# Minibinder variants against a Castellaniella N-acetyltransferase

Target sequence: MRAMLLRTLHPADLPGLDLIQTHCYAPSMLELADVLAGRLRAVPDWIWGVQDDEGLCAYLFTYPTRLGHLSPLNGNFHPAPDGDTLYLHDLAIHPRARGRGLAQRLIRHAWTRGRKAGLRHSALISVQDSERFWAAHGYRTRTELDDRQRACLAGYEQPARYMTRPLD

Starting binder sequence: MSEEEEEALRRKAEEIYEENKHLLKAPAKLVAYVVRGRLKVWLLNDEDVMLIKIRREGGRFKYKLKVFRWREEQ

Backbone model:
Amino acid sequence: MRAMLLRTLHPADLPGLDLIQTHCYAPSMLELADVLAGRLRAVPDWIWGVQDDEGLCAYLFTYPTRLGHLSPLNGNFHPAPDGDTLYLHDLAIHPRARGRGLAQRLIRHAWTRGRKAGLRHSALISVQDSERFWAAHGYRTRTELDDRQRACLAGYEQPARYMTRPLD
Amino acid sequence: MSEEEEEALRRKAEEIYEENKHLLKAPAKLVAYVVRGRLKVWLLNDEDVMLIKIRREGGRFKYKLKVFRWREEQ
Repeated sequence: MRAMLLRTLHPADLPGLDLIQTHCYAPSMLELADVLAGRLRAVPDWIWGVQDDEGLCAYLFTYPTRLGHLSPLNGNFHPAPDGDTLYLHDLAIHPRARGRGLAQRLIRHAWTRGRKAGLRHSALISVQDSERFWAAHGYRTRTELDDRQRACLAGYEQPARYMTRPLD
Repeated sequence: MSEEEEEALRRKAEEIYEENKHLLKAPAKLVAYVVRGRLKVWLLNDEDVMLIKIRREGGRFKYKLKVFRWREEQ
């Protein structure tokens, strides 16, 4: 029986993380190794993955922030100590692991941890035609953005949408 | 990429590591895979990382090397 272990990620997982992103995203959307490493250092309790008998096969990068903050592509995470929002920055499932509910498992795990930490909202930028997927998970597109938010959003391959939902 | 070509890239990457291992604070474990015609090689220990991206071009090896620390400088 194959085990699908959900766990926090560590620096030793960096090659597996990089491998998964290369299978999931166009080259323009790939994030730099030192950025990924910096996130693992900055918010180790907010980054999870799923491991099977072949290694890491899925991951989710999150961090606490304020509602309305957009995380730039290739940006470091700057968690807000007084933040109210669980930001989902990057969810990726290796093609070999699709169709096993891993995205939902990671998302629900993150929501549970966010609620436990007192976060009241969740937010993300949807990319690669994922808006309907996130809408099915209760996220709504926010179209009234200020200039700073629009500039951050424009750094992603279009179409990209800022989406939010309540956690409670 | 053929298995023979990948093996040649791996052998060259190991040579590059040996020539540059003084840049790391400790011996490293090697993890490697092919991405878009290049071999990406991670050399990891508890202190730091060496990342080598290497391909063969016109009978020559072309590579990039980067070293970084897991901990930020104080």

The site on this N-acetyltransferase is mostly helical. It combines nonpolar residues (P11, L14, P15, L19, A33, A37) with the charged D18, D34 and R41. The 74-residue binder meets it with strands 1, 2 and 4 and nearby loops. All structures and outcomes here are computed predictions, not laboratory measurements.

Each variant is built on the running best, initially the starting design.

## 1. Positions 36, 42, 51 and 71

The changes are R to Q at position 36, W to H at 42, L to I at 51 and R to L at 71. Predicted verdict: a large loss.

No reliable binding arrangement emerges. Binder W42 originally lies against target L14, P15, D18 and A33, so the smaller, more polar histidine is a plausible cause, though the changes cannot be separated.

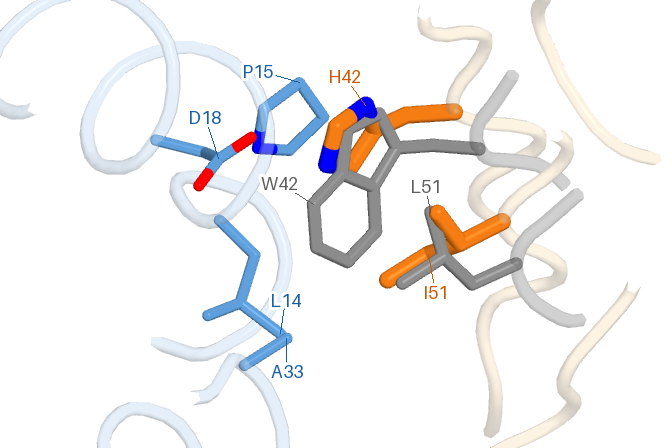
W to H at 42 and L to I at 51 beside target L14, P15, D18 and A33, with old side chains gray, new ones orange and target residues blue. Each close-up shows one of several predicted models, with close polar atoms joined by dashes; the description keeps to bonds found in a majority of the models.

## 2. Positions 33, 36, 66 and 68

With Y to H at position 33, R to K at 36, K to M at 66 and F to R at 68, predicted affinity sinks below the running best.

Binder H33 loses the tyrosine's hydrogen bonds to target D18 and the P15 backbone, and binder K36 only grazes target P27. The salt bridge to target D34 passes from binder position 66 to R68, which gives up the phenylalanine's packing on target L14, A33 and A37. The lost nonpolar contact may contribute.

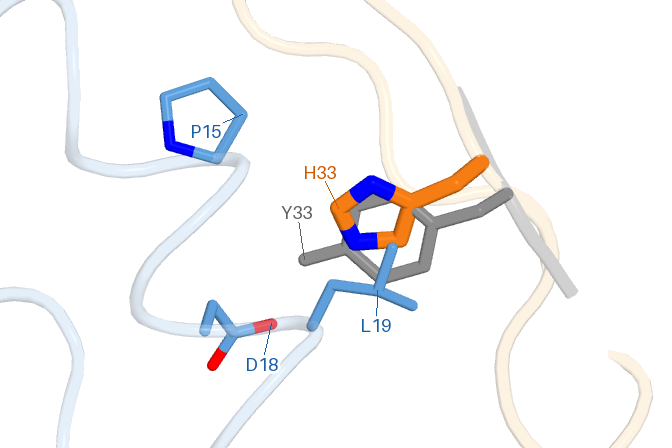
Y to H at 33, with target P15, D18 and L19.

## 3. Position 55

The R to K change at position 55 is predicted to be neutral for binding. Both side chains are positive, and neither keeps contact with the target from this spot on strand 3.

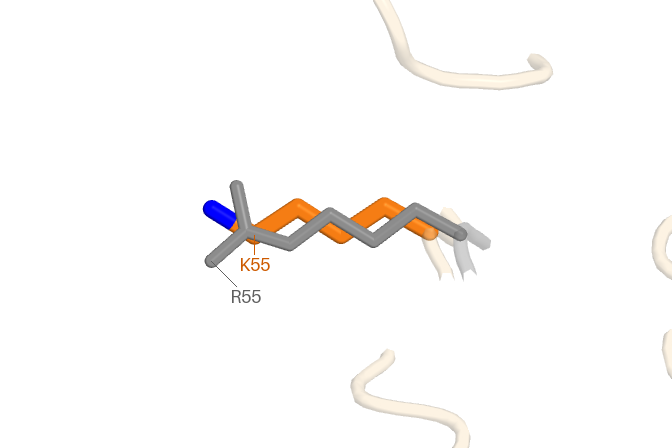
R to K at 55, with no target residue close enough to draw.

## 4. Position 62

Once K to V at position 62 is considered, binding is expected to stay level with the running best. Neither residue engages the target. Binder F68 slips off target L14 and A37 without evident cost.

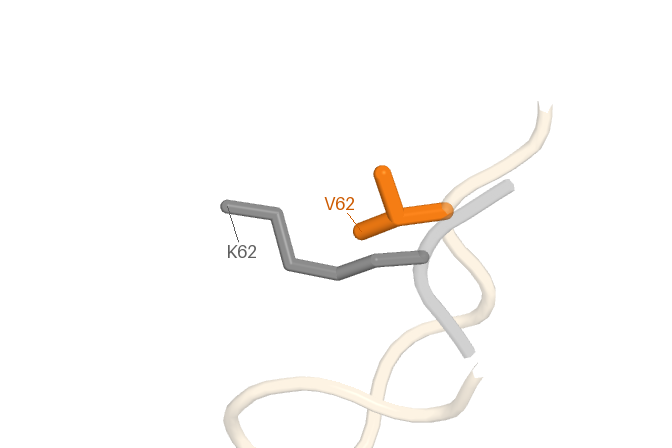
K to V at 62, with no target residue nearby.

## 5. Positions 33, 36, 40 and 68

This variant has Y to F at position 33, R to F at 36, K to L at 40 and F to L at 68. Predicted verdict: a large loss.

The binder cannot be placed with confidence. It lacks both the Y33 hydroxyl and the K40 charge that pair with target D18, as well as the F68 ring. Any of these could matter.

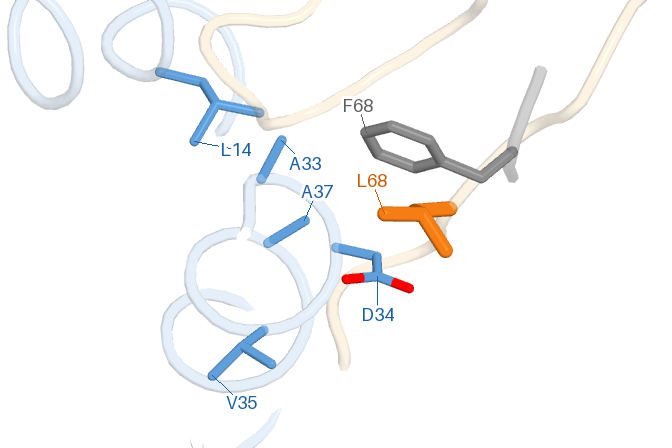
F to L at 68, overlaid on the earlier design's pose, with target L14, A33, D34, V35 and A37.

## 6. Positions 35, 42, 47 and 70

With V to E at position 35, W to F at 42, E to G at 47 and W to R at 70, modelled affinity sinks far below the running best.

Again there is no dependable bound structure. Charges replace binder V35, which rests on target T22, and binder W70, which covers target P11, L14 and A37. The cost of burying charge is one possible explanation.

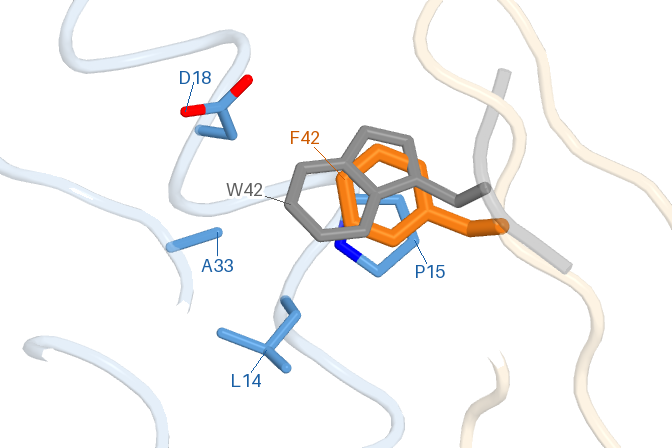
W to F at 42, with target L14, P15, D18 and A33.

## 7. Positions 33, 35, 42 and 71

Together, Y to F at position 33, V to A at 35, W to F at 42 and R to D at 71 are predicted to help binding. This becomes the running best.

Binder F33 gives up the tyrosine's hydrogen bonds but stays against target D18 and L19, while binder F42 still covers target L14, P15 and D18. Binder A35 only brushes target T22. Target R41 lightly touches binder D71 and gains a hydrogen bond with the backbone of binder E72.

Swapping a positive charge for a negative one near that arginine may help, but no change is isolated. Each phenylalanine also appears in an earlier losing variant, so neither rules out a good prediction.

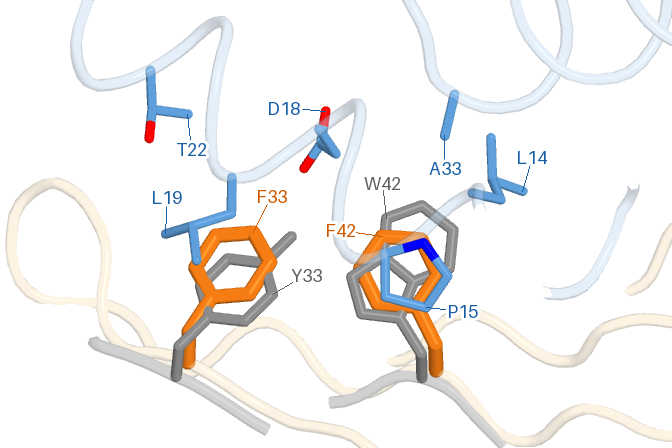
W to F at 42 and Y to F at 33, with target L14, P15, D18, L19, T22 and A33.

## 8. Position 62

Once K to V at position 62 is made in the new running best, binding is expected to stay level. As before, this strand 4 position has no lasting contact with the target.

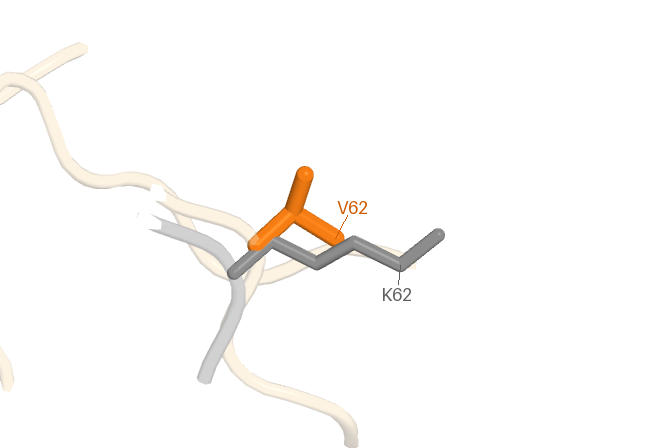
K to V at 62, with no target residue within drawing range.

## 9. Position 49

The change is V to I at position 49. Predicted verdict: neutral.

The longer side chain reaches target L14, and binder L51 settles against target A33 and D34. Binder F68 meanwhile leaves target L14, so the gains and loss may cancel. The change is not kept.

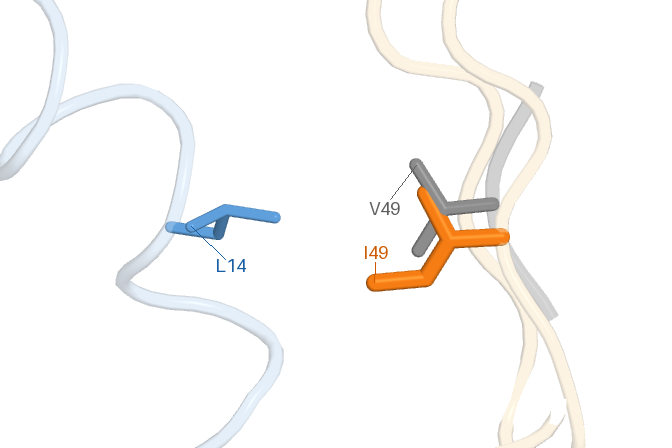
V to I at 49, with target L14.

## 10. Position 44

With L to E at position 44, predicted affinity falls far below the running best.

Binder L44 rests on target P15, and this change alone leaves no trustworthy binding arrangement. A carboxylate against the proline ring would probably shed water without finding a polar partner.

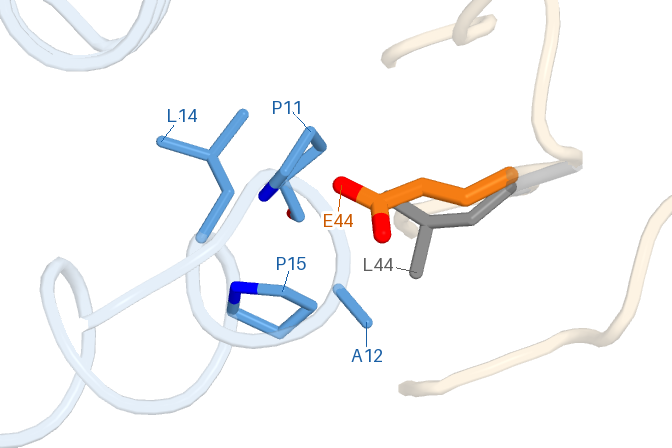
L to E at 44, overlaid on the earlier design's pose, with target P11, A12, L14 and P15.

## 11. Positions 25, 33, 44 and 66

Combining K to Y at position 25, F to Y at 33, L to M at 44 and K to R at 66 is predicted to hurt binding badly.

Binder Y33 hydrogen bonds to target D18 and the L19 backbone. Binder M44 keeps the contact with target P15, binder R66 keeps the salt bridge to target D34, and position 25 stays off the target. Apart from lost packing on D34, the contacts offer little explanation.

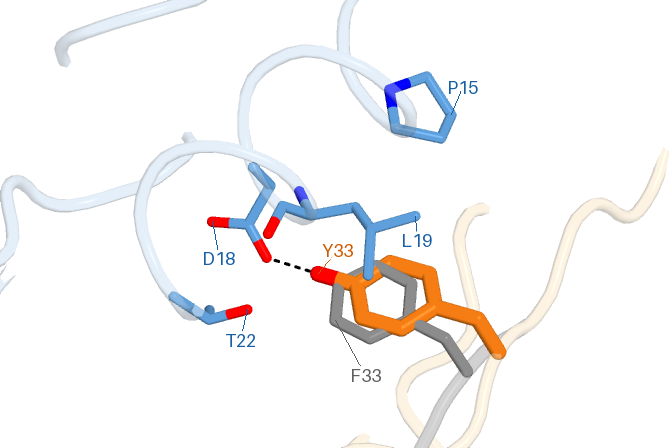
F to Y at 33, with target P15, D18, L19 and T22.

## 12. Positions 25, 33, 35 and 70

Once K to R at position 25, F to Y at 33, A to E at 35 and W to Y at 70 are made, binding is expected to decrease sharply relative to the running best.

Binder E35 lies against target T22 but brings its negative charge close to target D18. Repulsion may outweigh the new hydrogen bonds from binder Y33 to target D18 and from binder Y70 to the target P11 backbone. Position 70 also loses its backbone hydrogen bond with target R41.

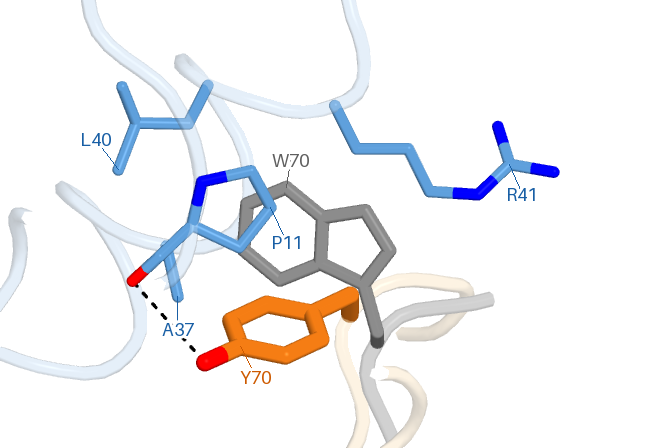
W to Y at 70, with target P11, A37, L40 and R41.

## 13. Positions 33, 35, 40 and 68

The changes are F to L at position 33, A to M at 35, K to R at 40 and F to V at 68. Predicted verdict: a large loss.

Binder L33 touches target P15 instead of D18 and L19, and binder V68 keeps target A37 but loses L14 and D34. Binder R40 preserves the salt bridge to target D18, and binder M35, L44 and L51 all add packing. These additions may be poor substitutes for broad aromatic rings.

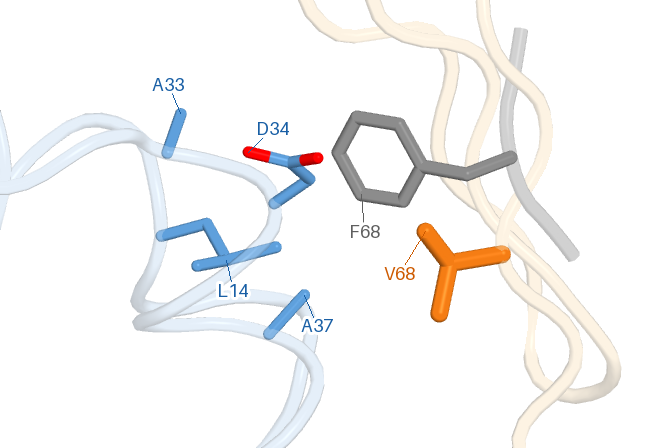
F to V at 68, with target L14, A33, D34 and A37.

## 14. Positions 36, 51, 70 and 71

With R to V at position 36, L to F at 51, W to L at 70 and D to N at 71, computed affinity stays about level with the running best.

Binder V36 leaves target P27, binder L70 retains only target P11, and the backbone bonds from binder positions 70 and 72 to target R41 disappear. Closer packing of binder F51 on target A33 may compensate. The changes are not kept.

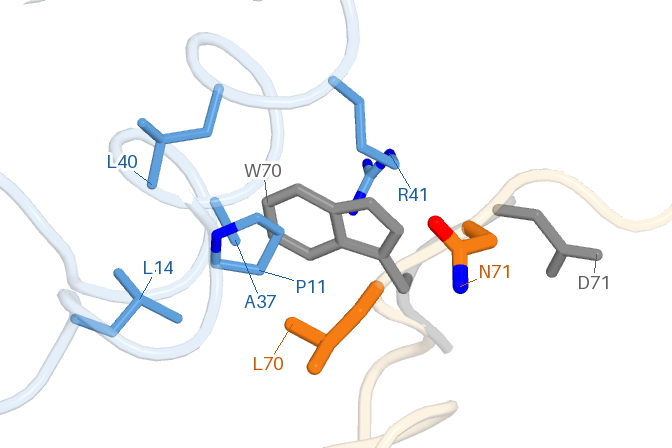
W to L at 70 and D to N at 71, with target P11, L14, A37, L40 and R41.

## 15. Position 38

The R to F change at position 38 is predicted to help binding, and it joins the running best.

Neither residue holds a target contact, so the effect is presumably indirect, perhaps through phenylalanine's preference for strands. Binder L51 now meets target A33 and D34, while binder F68 shifts from target L14 and D34 to target G38. These shifts do not establish a cause.

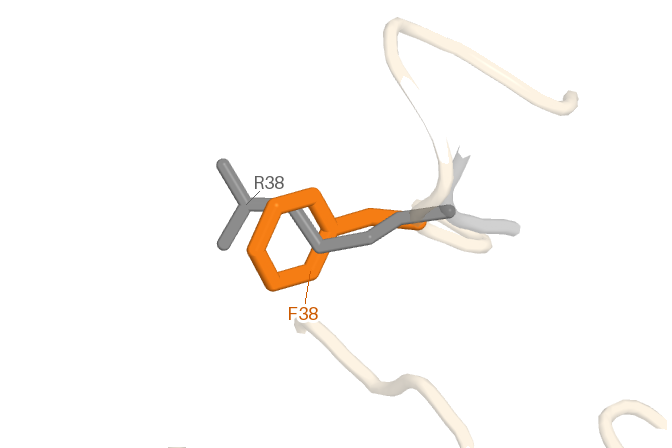
R to F at 38, with no target residue close enough to show.

## 16. Position 51

Once L to E at position 51 is considered, binding is expected to stay level with the running best.

Binder E51 gives up packing on target A33 and D34 and approaches the like charge of target D18. Binder F68 and R69 lose contact with target R41. New packing by binder F42 on target A33, and by binder F68 on target L14 and A33, may offset this. The change is not kept.

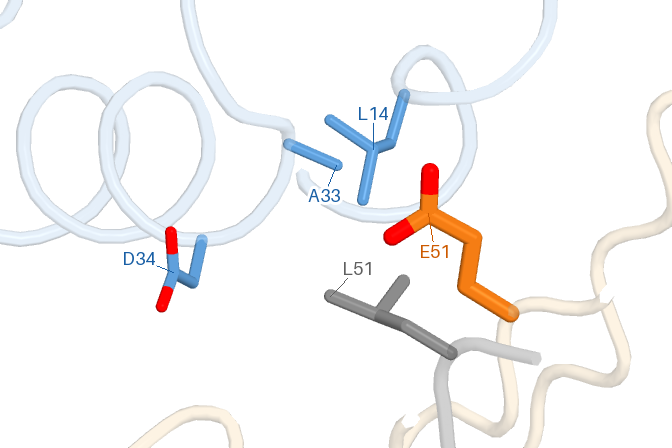
L to E at 51, with target L14, A33 and D34.

## The final design

Variant 15 is the overall best, with a confidently modelled interface and better predicted binding than the start. It carries Y to F at position 33, V to A at 35, R to F at 38, W to F at 42 and R to D at 71.

Final sequence: MSEEEEEALRRKAEEIYEENKHLLKAPAKLVAFVARGFLKVFLLNDEDVMLIKIRREGGRFKYKLKVFRWDEEQ

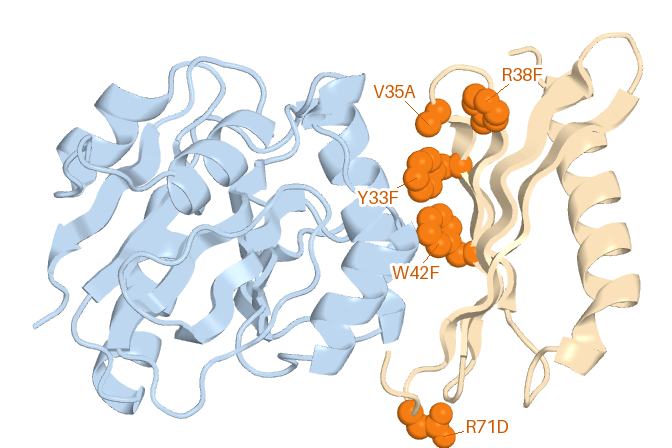
The final complex, with the target pale blue, the binder pale orange and side chains that differ from the start as orange spheres.

## What this target wants

The predictions favor a nonpolar face over target L14, P15 and L19, supplied by binder V31, F33, F42 and L44. Binder F68 and W70 extend it around target A37. Every variant lacking F68 fares worse, though always alongside other changes, whereas leucine at 70 is tolerated in one combination. Phenylalanine is also favored at binder position 38, despite making no steady contact.

The favored design pairs binder K40 with target D18 and binder K66 with target D34, and offers backbone hydrogen bonds from binder R69 and E72 to target R41.

The clearest thing to avoid is glutamate at binder position 44. Glutamate at 35 is also suspect, although position 51 tolerates it. Extra hydrogen bonds or packing do not by themselves ensure better predicted binding.